Target, the nucleoid-associated protein CH6_2945 from the Bacteroidota/Chlorobiota group: MKIDLKEAMEMFQKMQAEFEKLKKESETKIFEGQSGAGMVIAKVNGNLEVVSLSISEQALSLGDKSLLEDLIIGAINQAIERAKEESSSLFQKFIGPFASSTGFNFNI

Starting antibody Fv: VH: EVQLQQSGVELVRAGSSVKMSCKASGYTFTSYAINWVKQRPGQGLEWIGYNYASNGYAAYNEKFKGKTTLTVDKSSSTAYMQLRSLTSEDSAVYFCARSYQGDKYAPFEYWGQGTTLTVSS VL: DIQMTQIPSSLSASLGDRVSISCRASQDIRVLLNWYQQKPDGTIKLLIYFAKILYSGVPSRFSGSGSGTDYSLTISNLEQEDIATYFCQQMYSSPWTFGGGTKLEIK

Predicted starting complex, target first:
């Protein structure tokens, strides 16, 4: 099957528009990670942007800057992992209708 | 109220296997890991391993890898520990305890009452 | 594996006393240390995590301190219900090892 250049451009533009719509929808989804039994709590959105970080007074009281940094990284990475599963689902939702209409085989 | 209810006393022969249970209630089971801890009579505590309740992923203390299998059943909110090729060294009280899943700094907040295993020759 | 040494192995004290239990790690564990209480009936409860942070519902007569390799649990104004065996646990490096325990009795 051959796709002329004009049809390919139109399919690309439709794909780009639908992706932006889904990206905006995912910005409102929040995923939480925590570390040190809640001493640090991180929240990221569906676009993998860190939107909040909560550091307890107890975490500050530990008096170990490097340990606090490790707690922060742990909370953020846990939140990112949860959001990544949702992002994988978003990609399938985006690609499914487009793939069936074009006949392209997307290797991931 | 968070509860971890463990199965009852086990008296088994050496060379056999046993499977004990830890039934969770009062919280979202899939948000936590279930840890298993061994206590021999008059001795300290040894960490055996854990399961993630959400997906069944298991991690083991290397010491116990060939001895134990840790599993979960999400539908019944129950974790299981199987011990194989039992010897007198396996006679102990075994505890389950929960920690927040994915948080390597989480303490063991709540513990089951323990299951006593006696291995006879 | 990180070895955890508790001293003393047993301890006898009077009601109202202040007692301390020592826990030493074989390497720096950066305050990643928990304390647990095992009652005579065998039940185990978390007391302290991160060396000094009291778990919810734990009486304030319990306190923890230390850094690096040396840690302690202090019980002030000892009460009858404090009869138990106390364990420390490091959370710095897997496997999560425990101290040998300290059995506390009231004379």
């Amino acid at each position: 099957m051959k796709i002329d250049l004009k049809e390919a451009m139109e399919m690309f533009q439709k794909m780009q528009a639908e992706f932006e719509k889904l990206k905006k929808e995912s910005e409102t989804k929040i995923f939480e990670g925590q570390s040190g039994a809640g001493m640090v709590i991180a929240k990221v959105n569906g676009n993998l942007e860190v939107v909040s970080l909560s550091i307890s007074e107890q975490a500050l009281s530990l008096g170990d800057k490097s340990l606090l940094e490790d707690l922060i990284i742990g909370a953020i990475n846990q939140a990112i992992e949860r959001a990544k599963e949702e992002s994988s689902s978003l990609f399938q939702k985006f690609i499914g209708p487009f793939a069936s209409s074009t006949g392209f085989n997307f290797n991931i | 109220e968070v509860q971890l209810q463990q199965s009852g006393v086990e008296l088994v022969r050496a060379g056999s296997s046993v499977k004990m249970s830890c039934k969770a209630s009062g919280y979202t089971f899939t948000s936590y890991a279930i840890n298993w801890v061994k206590q021999r009579p008059g001795q300290g505590l040894e960490w055996i391993g854990y399961n993630y309740a959400s997906n069944g992923y298991a991690a083991y203390n290397e010491k116990f890898k060939g001895k134990t299998t840790l599993t979960v059943d999400k539908s019944s909110s129950t974790a299981y520990m199987q011990l194989r090729s039992l010897t007198s060294e396996d006679s102990a009280v075994y505890f389950c305890a929960r920690s927040y899943q994915g948080d390597k700094y989480a303490p063991f907040e709540y513990w089951g009452q323990g299951t006593t295993l006696t291995v006879s020759s | 594996d990180i070895q955890m040494t508790q001293i003393p192995s047993s301890l006898s004290a009077s009601l109202g006393d202040r007692v301390s239990i020592s826990c030493r790690a074989s390497q720096d564990i950066r305050v990643l240390l928990n304390w647990y209480q095992q009652k005579p009936d065998g039940t185990i409860k978390l007391l302290i995590y991160f060396a000094k942070i009291l778990y919810s519902g734990v009486p304030s007569r319990f306190s923890g301190s230390g850094s690096g390799t040396d840690y302690s649990l202090t019980i002030s104004n000892l009460e009858q219900e404090d009869i138990a065996t106390y364990f420390c646990q490091q959370m710095y490096s897997s496997p999560w090892t425990f101290g040998g325990g300290t059995k506390l009795e009231i004379k």

The site combined a strand and loop at Q34 to A37, a hydrophobic patch of M39, L62, L67 and L71, and a polar rim including Q58, S61, D64, S66 and D70. The helix bearing D70 continued through Q78, E81 and E85.

Antibody residues are marked VH or VL, and unmarked residues belong to the target. Numbering is sequential along each chain. All structures and outcomes here are computed predictions, plausible but untested by experiment. Each mutant was compared with its parent, the best design up to that point.

## Mutant 1: CDR-L2

VL F50W left predicted binding about the same. Tryptophan covered G36 and the hydrophobic patch as phenylalanine had, adding a hydrogen bond to the G36 backbone. VL K52 lost its contacts with S61 and L62, possibly offsetting that gain. The mutation was not kept.

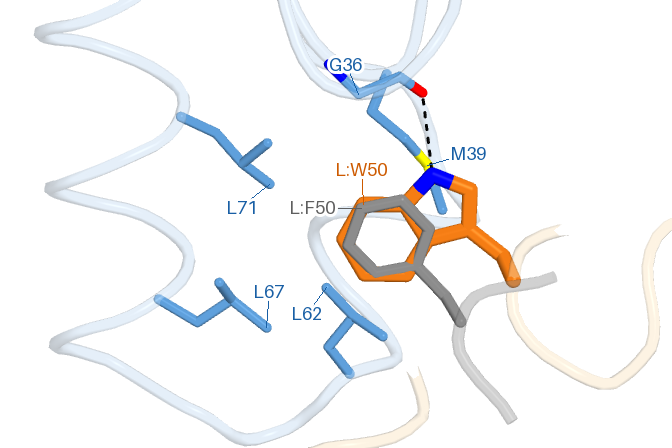
VL F50W beside G36, M39, L62, L67 and L71, with the old side chain gray, the new one orange and target residues blue. The close-ups each come from a single predicted structure, whose polar contacts are dashed; the text goes by what most predictions agree on, which may be fewer bonds.

## Mutant 2: CDR-H3, L1 and L2

VH Y100S, VL R30L and VL K52W together were predicted to weaken binding greatly. In the parent, VH Y100 lay against Q34, VL R30 formed salt bridges with D64 and D70, and VL K52 hydrogen-bonded to the S61 backbone. The mutant could not be placed reliably. Losing a positive charge beside two aspartates was one plausible cause.

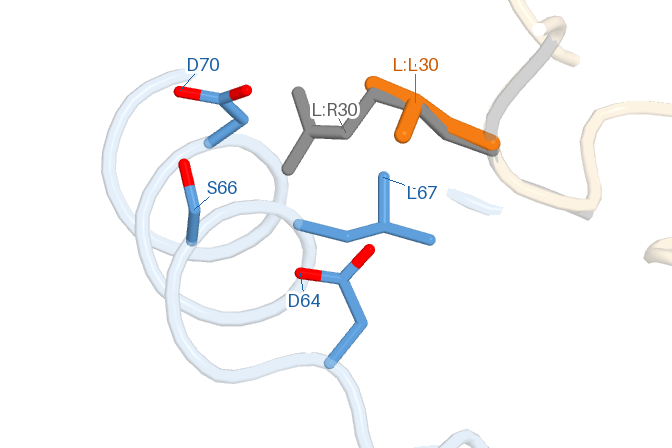
VL R30L laid onto the parent's pose, near D64, S66, L67 and D70.

## Mutant 3: CDR-H3 and L1

With VH Y100F, VH A106D and VL R30V, predicted binding was much weaker. No dependable pose emerged. Valine could not replace the arginine's salt bridges, and aspartate put a charge where alanine had grazed A37, but neither change could be separated from the loss of the tyrosine hydroxyl.

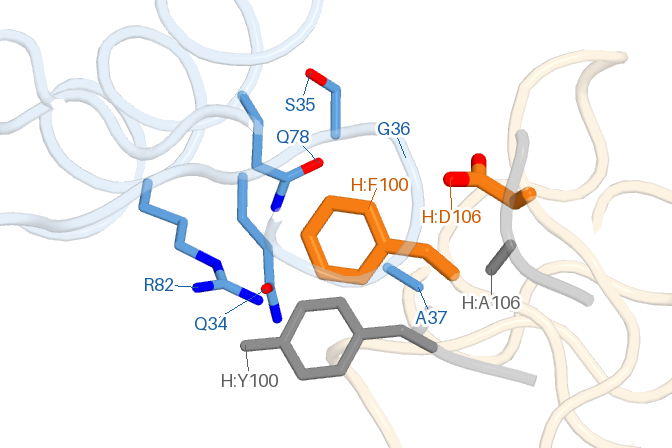
VH Y100F and VH A106D with Q34 to A37, Q78 and R82.

## Mutant 4: VL framework

VL Y49R made no appreciable difference to predicted binding. Tyrosine had rested against A37 and M39, whereas arginine hydrogen-bonded to Q58 and the A37 backbone. Polar contacts apparently compensated for the lost packing, and the parent was retained.

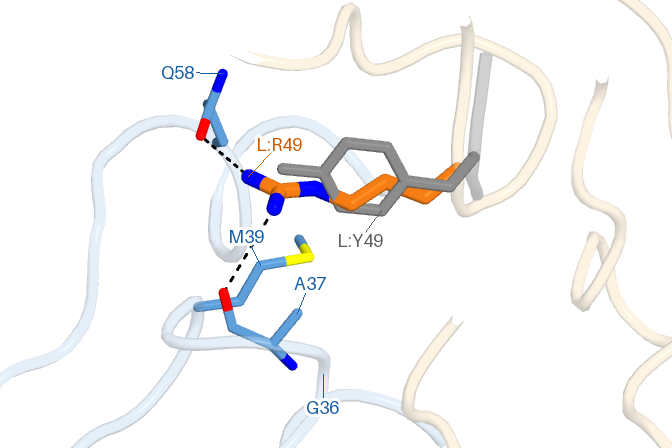
VL Y49R near G36, A37, M39 and Q58.

## Mutant 5: CDR-L2

After VL I53Y, the modelled interaction was essentially unchanged. Tyrosine kept isoleucine's contact with Q58, bonded to its backbone and reached M39. However, VL F50 lost L71 and VL K52 lost S61 and L62, suggesting that the larger ring gained at its neighbours' expense. It was not carried forward.

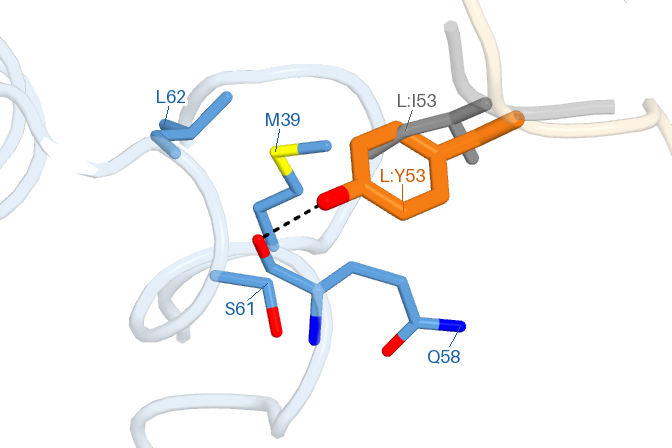
VL I53Y beside M39, Q58, S61 and L62.

## Mutant 6: CDR-H3

VH P107T was predicted to strengthen binding. Threonine only brushed A37, which proline had pressed against, but VH Y100 now reached A37 and VH D103 gained a hydrogen bond to Q34. Removing the proline ring may have let the loop settle more favorably. This mutant became the parent.

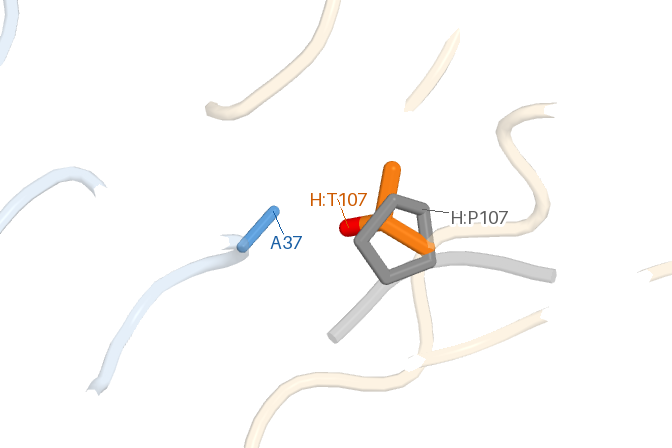
VH P107T next to A37.

## Mutant 7: CDR-H3, L1 and L2

Combining VH Y105N, VL R30S and VL F50L made the modelled interaction far weaker. Both aromatic rings had contacted G36 and L71, while the arginine had engaged S66 and D70. The smaller replacements probably sacrificed both nonpolar coverage and charge pairing, although the pose was too uncertain to confirm this.

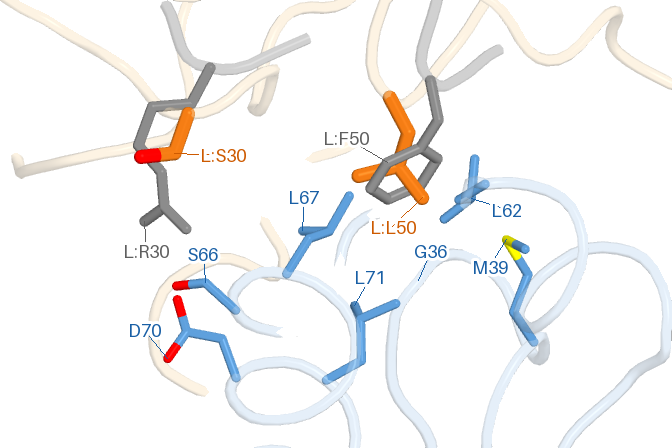
VL F50L and VL R30S with G36, M39, L62, S66, L67, D70 and L71.

## Mutant 8: CDR-H3, L1 and L2

VH Y100D, VL R30K and VL I53Y gave much weaker predicted binding. Aspartate exchanged packing against Q34 and A37 for hydrogen bonds, and the new tyrosine bonded to S61 and the Q58 backbone. Lysine, despite its charge, held neither S66 nor D70, suggesting that arginine's reach and branched tip mattered. VH D103 and VL K52 also lost hydrogen bonds, and no single mutation could be blamed.

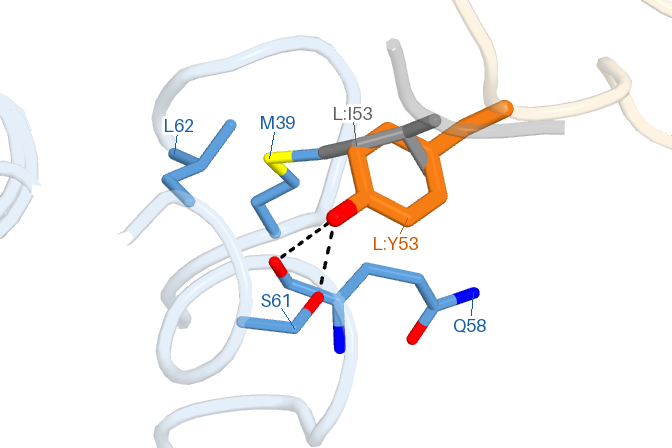
VL I53Y with M39, Q58, S61 and L62.

## Mutant 9: CDR-H3, L2 and VL framework

For VH Y105H with VL Y49I and VL I53M, predicted binding was far weaker. VH Y105 had touched G36 and L71, and both VL residues had met M39. Reshaping all three may have spoiled the fit around the hydrophobic patch, but the new contacts could not be established.

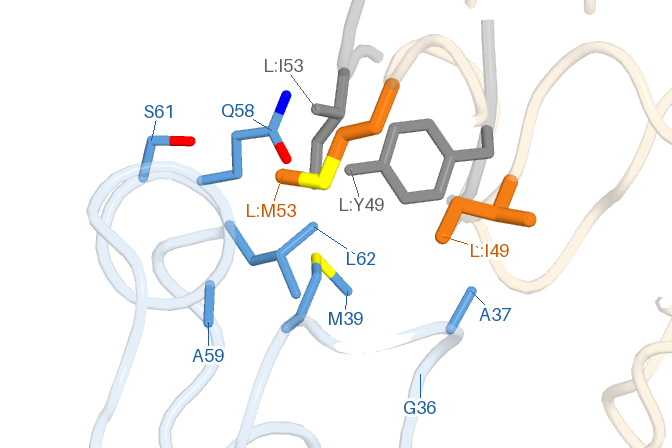
VL I53M and VL Y49I near G36, A37, M39, Q58, S61 and L62.

## Mutant 10: CDR-H3

The modelled interaction of VH T107G was weaker than the parent's. Glycine made no lasting contact, and the gains that had accompanied threonine disappeared, as did the contact between VL Y49 and M39. New contacts elsewhere with G36, D70 and R82 did not compensate. Threonine may support a loop shape that neither rigid proline nor flexible glycine favors.

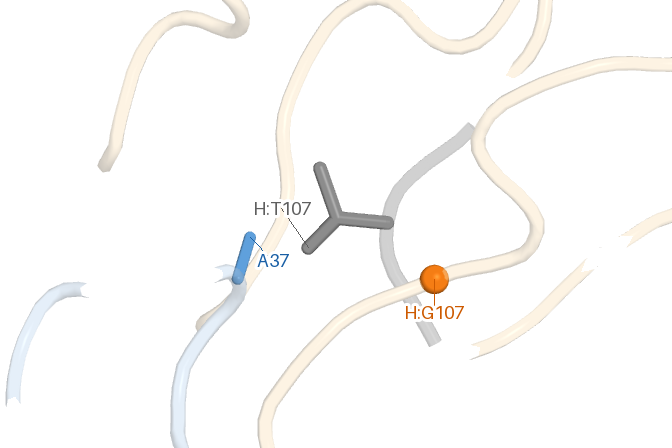
VH T107G next to A37.

## Mutant 11: CDR-H3, L1 and L2

VH T107S, VL R30F and VL F50W were predicted to weaken binding sharply, and no trustworthy pose remained. Tryptophan alone had been tolerated in the starting design, so the likelier causes were the loss of arginine's bonds to S66 and D70 or a change in CDR-H3 shape.

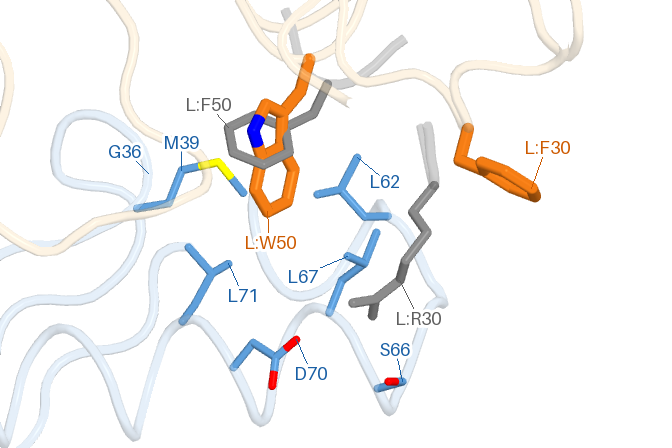
VL F50W and VL R30F with G36, M39, L62, S66, L67, D70 and L71.

## Mutant 12: CDR-H3 and VL framework

With VH Y100L, VH D103N and VL Y49I, the modelled interaction got much weaker. VH D103 had hydrogen-bonded to Q34 and the backbone of G36 and A37, and neutral asparagine might do so less well. The tyrosine rings against Q34, A37 and M39 were also gone, and an uncertain pose left the cause unresolved.

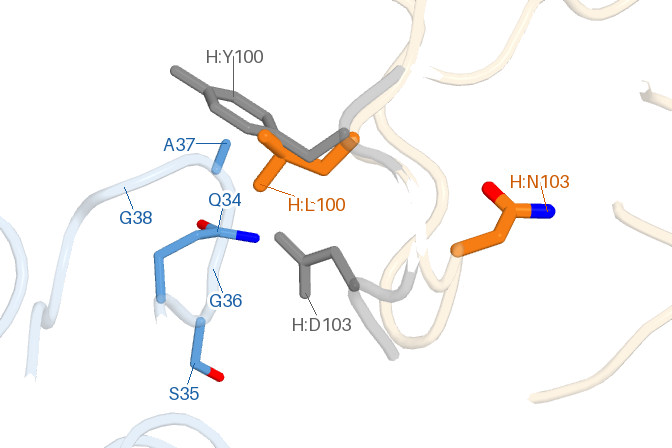
VH D103N and VH Y100L laid onto the parent's pose, beside Q34 to G38.

## Mutant 13: CDR-H3

VH Y105H alone made predicted binding much weaker. Tyrosine had lain against G36 and L71, whereas histidine only skimmed L67 and D70. VH D103 lost its bonds to Q34 and A37, and a new salt bridge from VH K104 to D70 did not rescue the mutant. The smaller, more polar ring probably filled this space poorly.

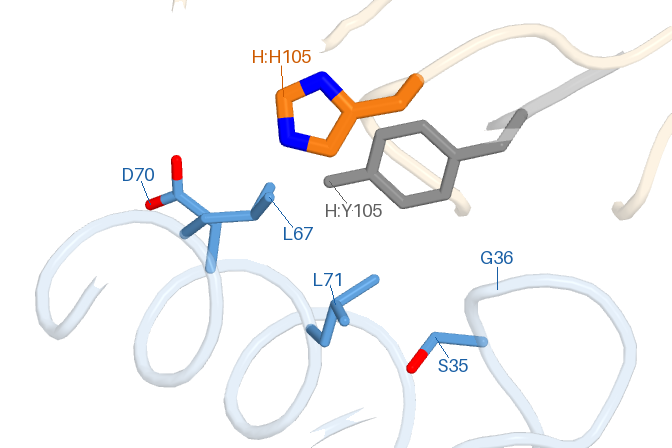
VH Y105H among S35, G36, L67, D70 and L71.

## Mutant 14: CDR-H3 and VL framework

VH Y100K, VH D103S and VL Y49S were predicted to weaken binding severely. The model could not settle on a placement. The short serines may have failed to replace aspartate's bonds to the target loop and tyrosine's contact with M39, while lysine's contribution remained unknown.

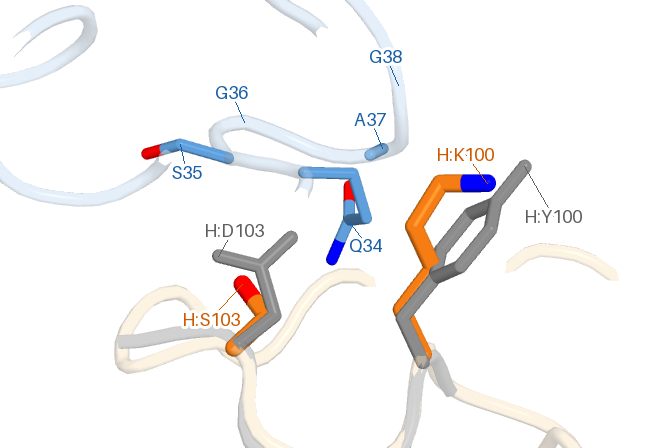
VH D103S and VH Y100K laid onto the parent's pose, near Q34 to G38.

## Mutant 15: CDR-H2 and H3

With VH S54N, VH Y100N and VH G102K, the modelled interaction got stronger. Where glycine had offered a backbone hydrogen bond to Q78, lysine lay along G74, N77, Q78 and E81 and formed a salt bridge with E81. VH N54 touched E81 and bonded to E85, where serine had made no stable contact. VH N100 traded ring packing for a bond to the Q34 backbone.

VH S31, VH Y32 and VH Y52 gained hydrogen bonds to Q78, Q34 and E81 respectively, although VH D103 lost its bonds to Q34 and A37 and VH Y105 left L71. Wider coverage of the acidic helix probably helped, but no mutation was tested alone. All three passed into the new parent.

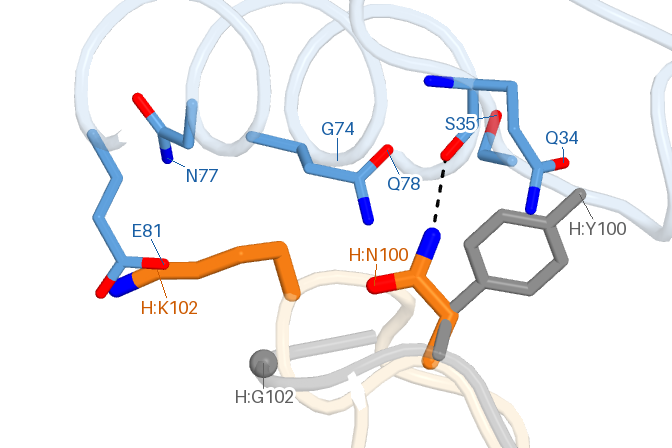
VH G102K and VH Y100N, with the old binder laid onto the new pose, near Q34, S35, G74, N77, Q78 and E81.

## Mutant 16: CDR-H3, L1 and L2

VH N100L, VL L32N and VL I53N left predicted binding far weaker, with no reliable pose. Leucine's side chain could not hydrogen-bond to Q34, while asparagines replaced nonpolar residues that had met L67, M39 and L62. Each mutation plausibly mismatched its surroundings.

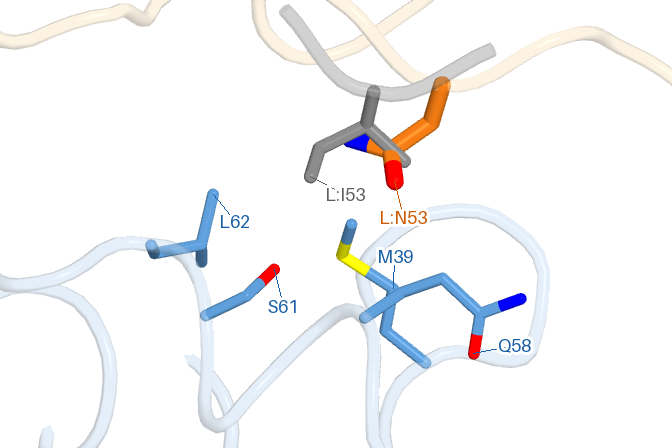
VL I53N beside M39, Q58, S61 and L62.

## Mutant 17: CDR-H2

VH Y52D was predicted to weaken binding. Tyrosine had leaned against E81 and hydrogen-bonded to it, whereas aspartate brought a like charge close, probably causing repulsion. VH K102 also lost N77 and Q78, and VH N100 lost its bond to Q34. The parent was retained.

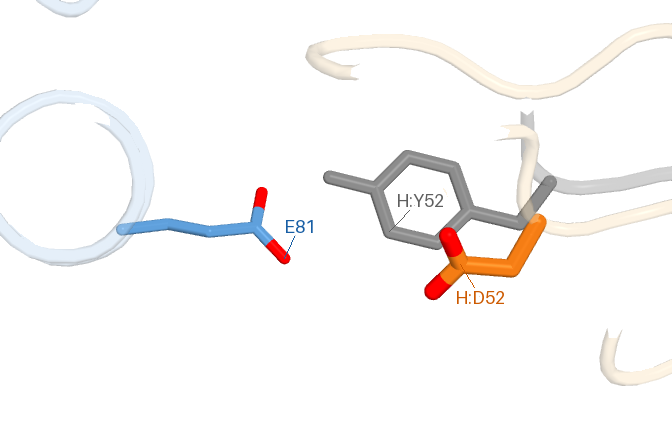
VH Y52D next to E81.

## The best design and what the target wants

Mutant 15, carrying VH S54N, VH Y100N, VH G102K and VH P107T, was the best overall: VH: EVQLQQSGVELVRAGSSVKMSCKASGYTFTSYAINWVKQRPGQGLEWIGYNYANNGYAAYNEKFKGKTTLTVDKSSSTAYMQLRSLTSEDSAVYFCARSNQKDKYATFEYWGQGTTLTVSS VL: DIQMTQIPSSLSASLGDRVSISCRASQDIRVLLNWYQQKPDGTIKLLIYFAKILYSGVPSRFSGSGSGTDYSLTISNLEQEDIATYFCQQMYSSPWTFGGGTKLEIK

Its predicted binding was much stronger than the starting design's, and its interface was modelled with moderate confidence.

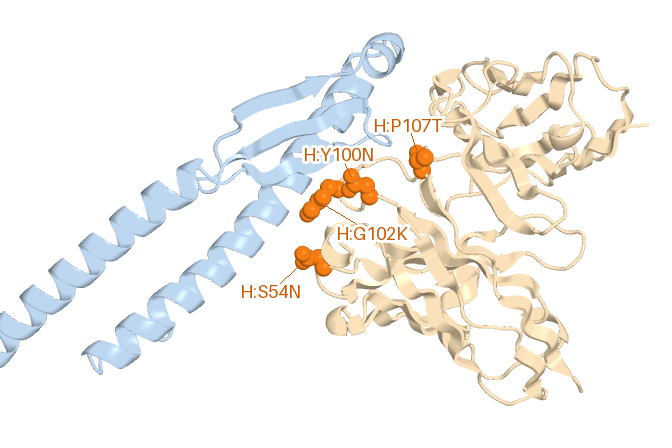
The final complex, with the target pale blue, the binder pale orange and side chains that differ from the start as orange spheres.

The predictions favored nonpolar cover for the hydrophobic patch, with an aromatic ring at VL 50 flanked by VL L32 and VL I53. Tryptophan at VL 50, tyrosine at VL 53 and arginine at VL 49 were tolerated without benefit. In CDR-H3, they preferred tyrosine to histidine at VH 105, and threonine to proline or glycine at VH 107.

The acidic surface appeared to suit positive charges and hydrogen-bond donors: VL R30 at D64, VH K104 at D70, VH K102 and VH Y52 at E81, and VH N54 at E85. Short polar side chains, VH N100 and VH D103, engaged the backbone at Q34 and G36.

The predictions argued against an acidic residue facing E81. Every mutant that replaced VL R30 or VH D103 also had far weaker predicted binding, though always alongside other mutations. On balance, they favored preserving those two residues and the hydrophobic cover while extending complementary contacts along the helix toward E81 and E85.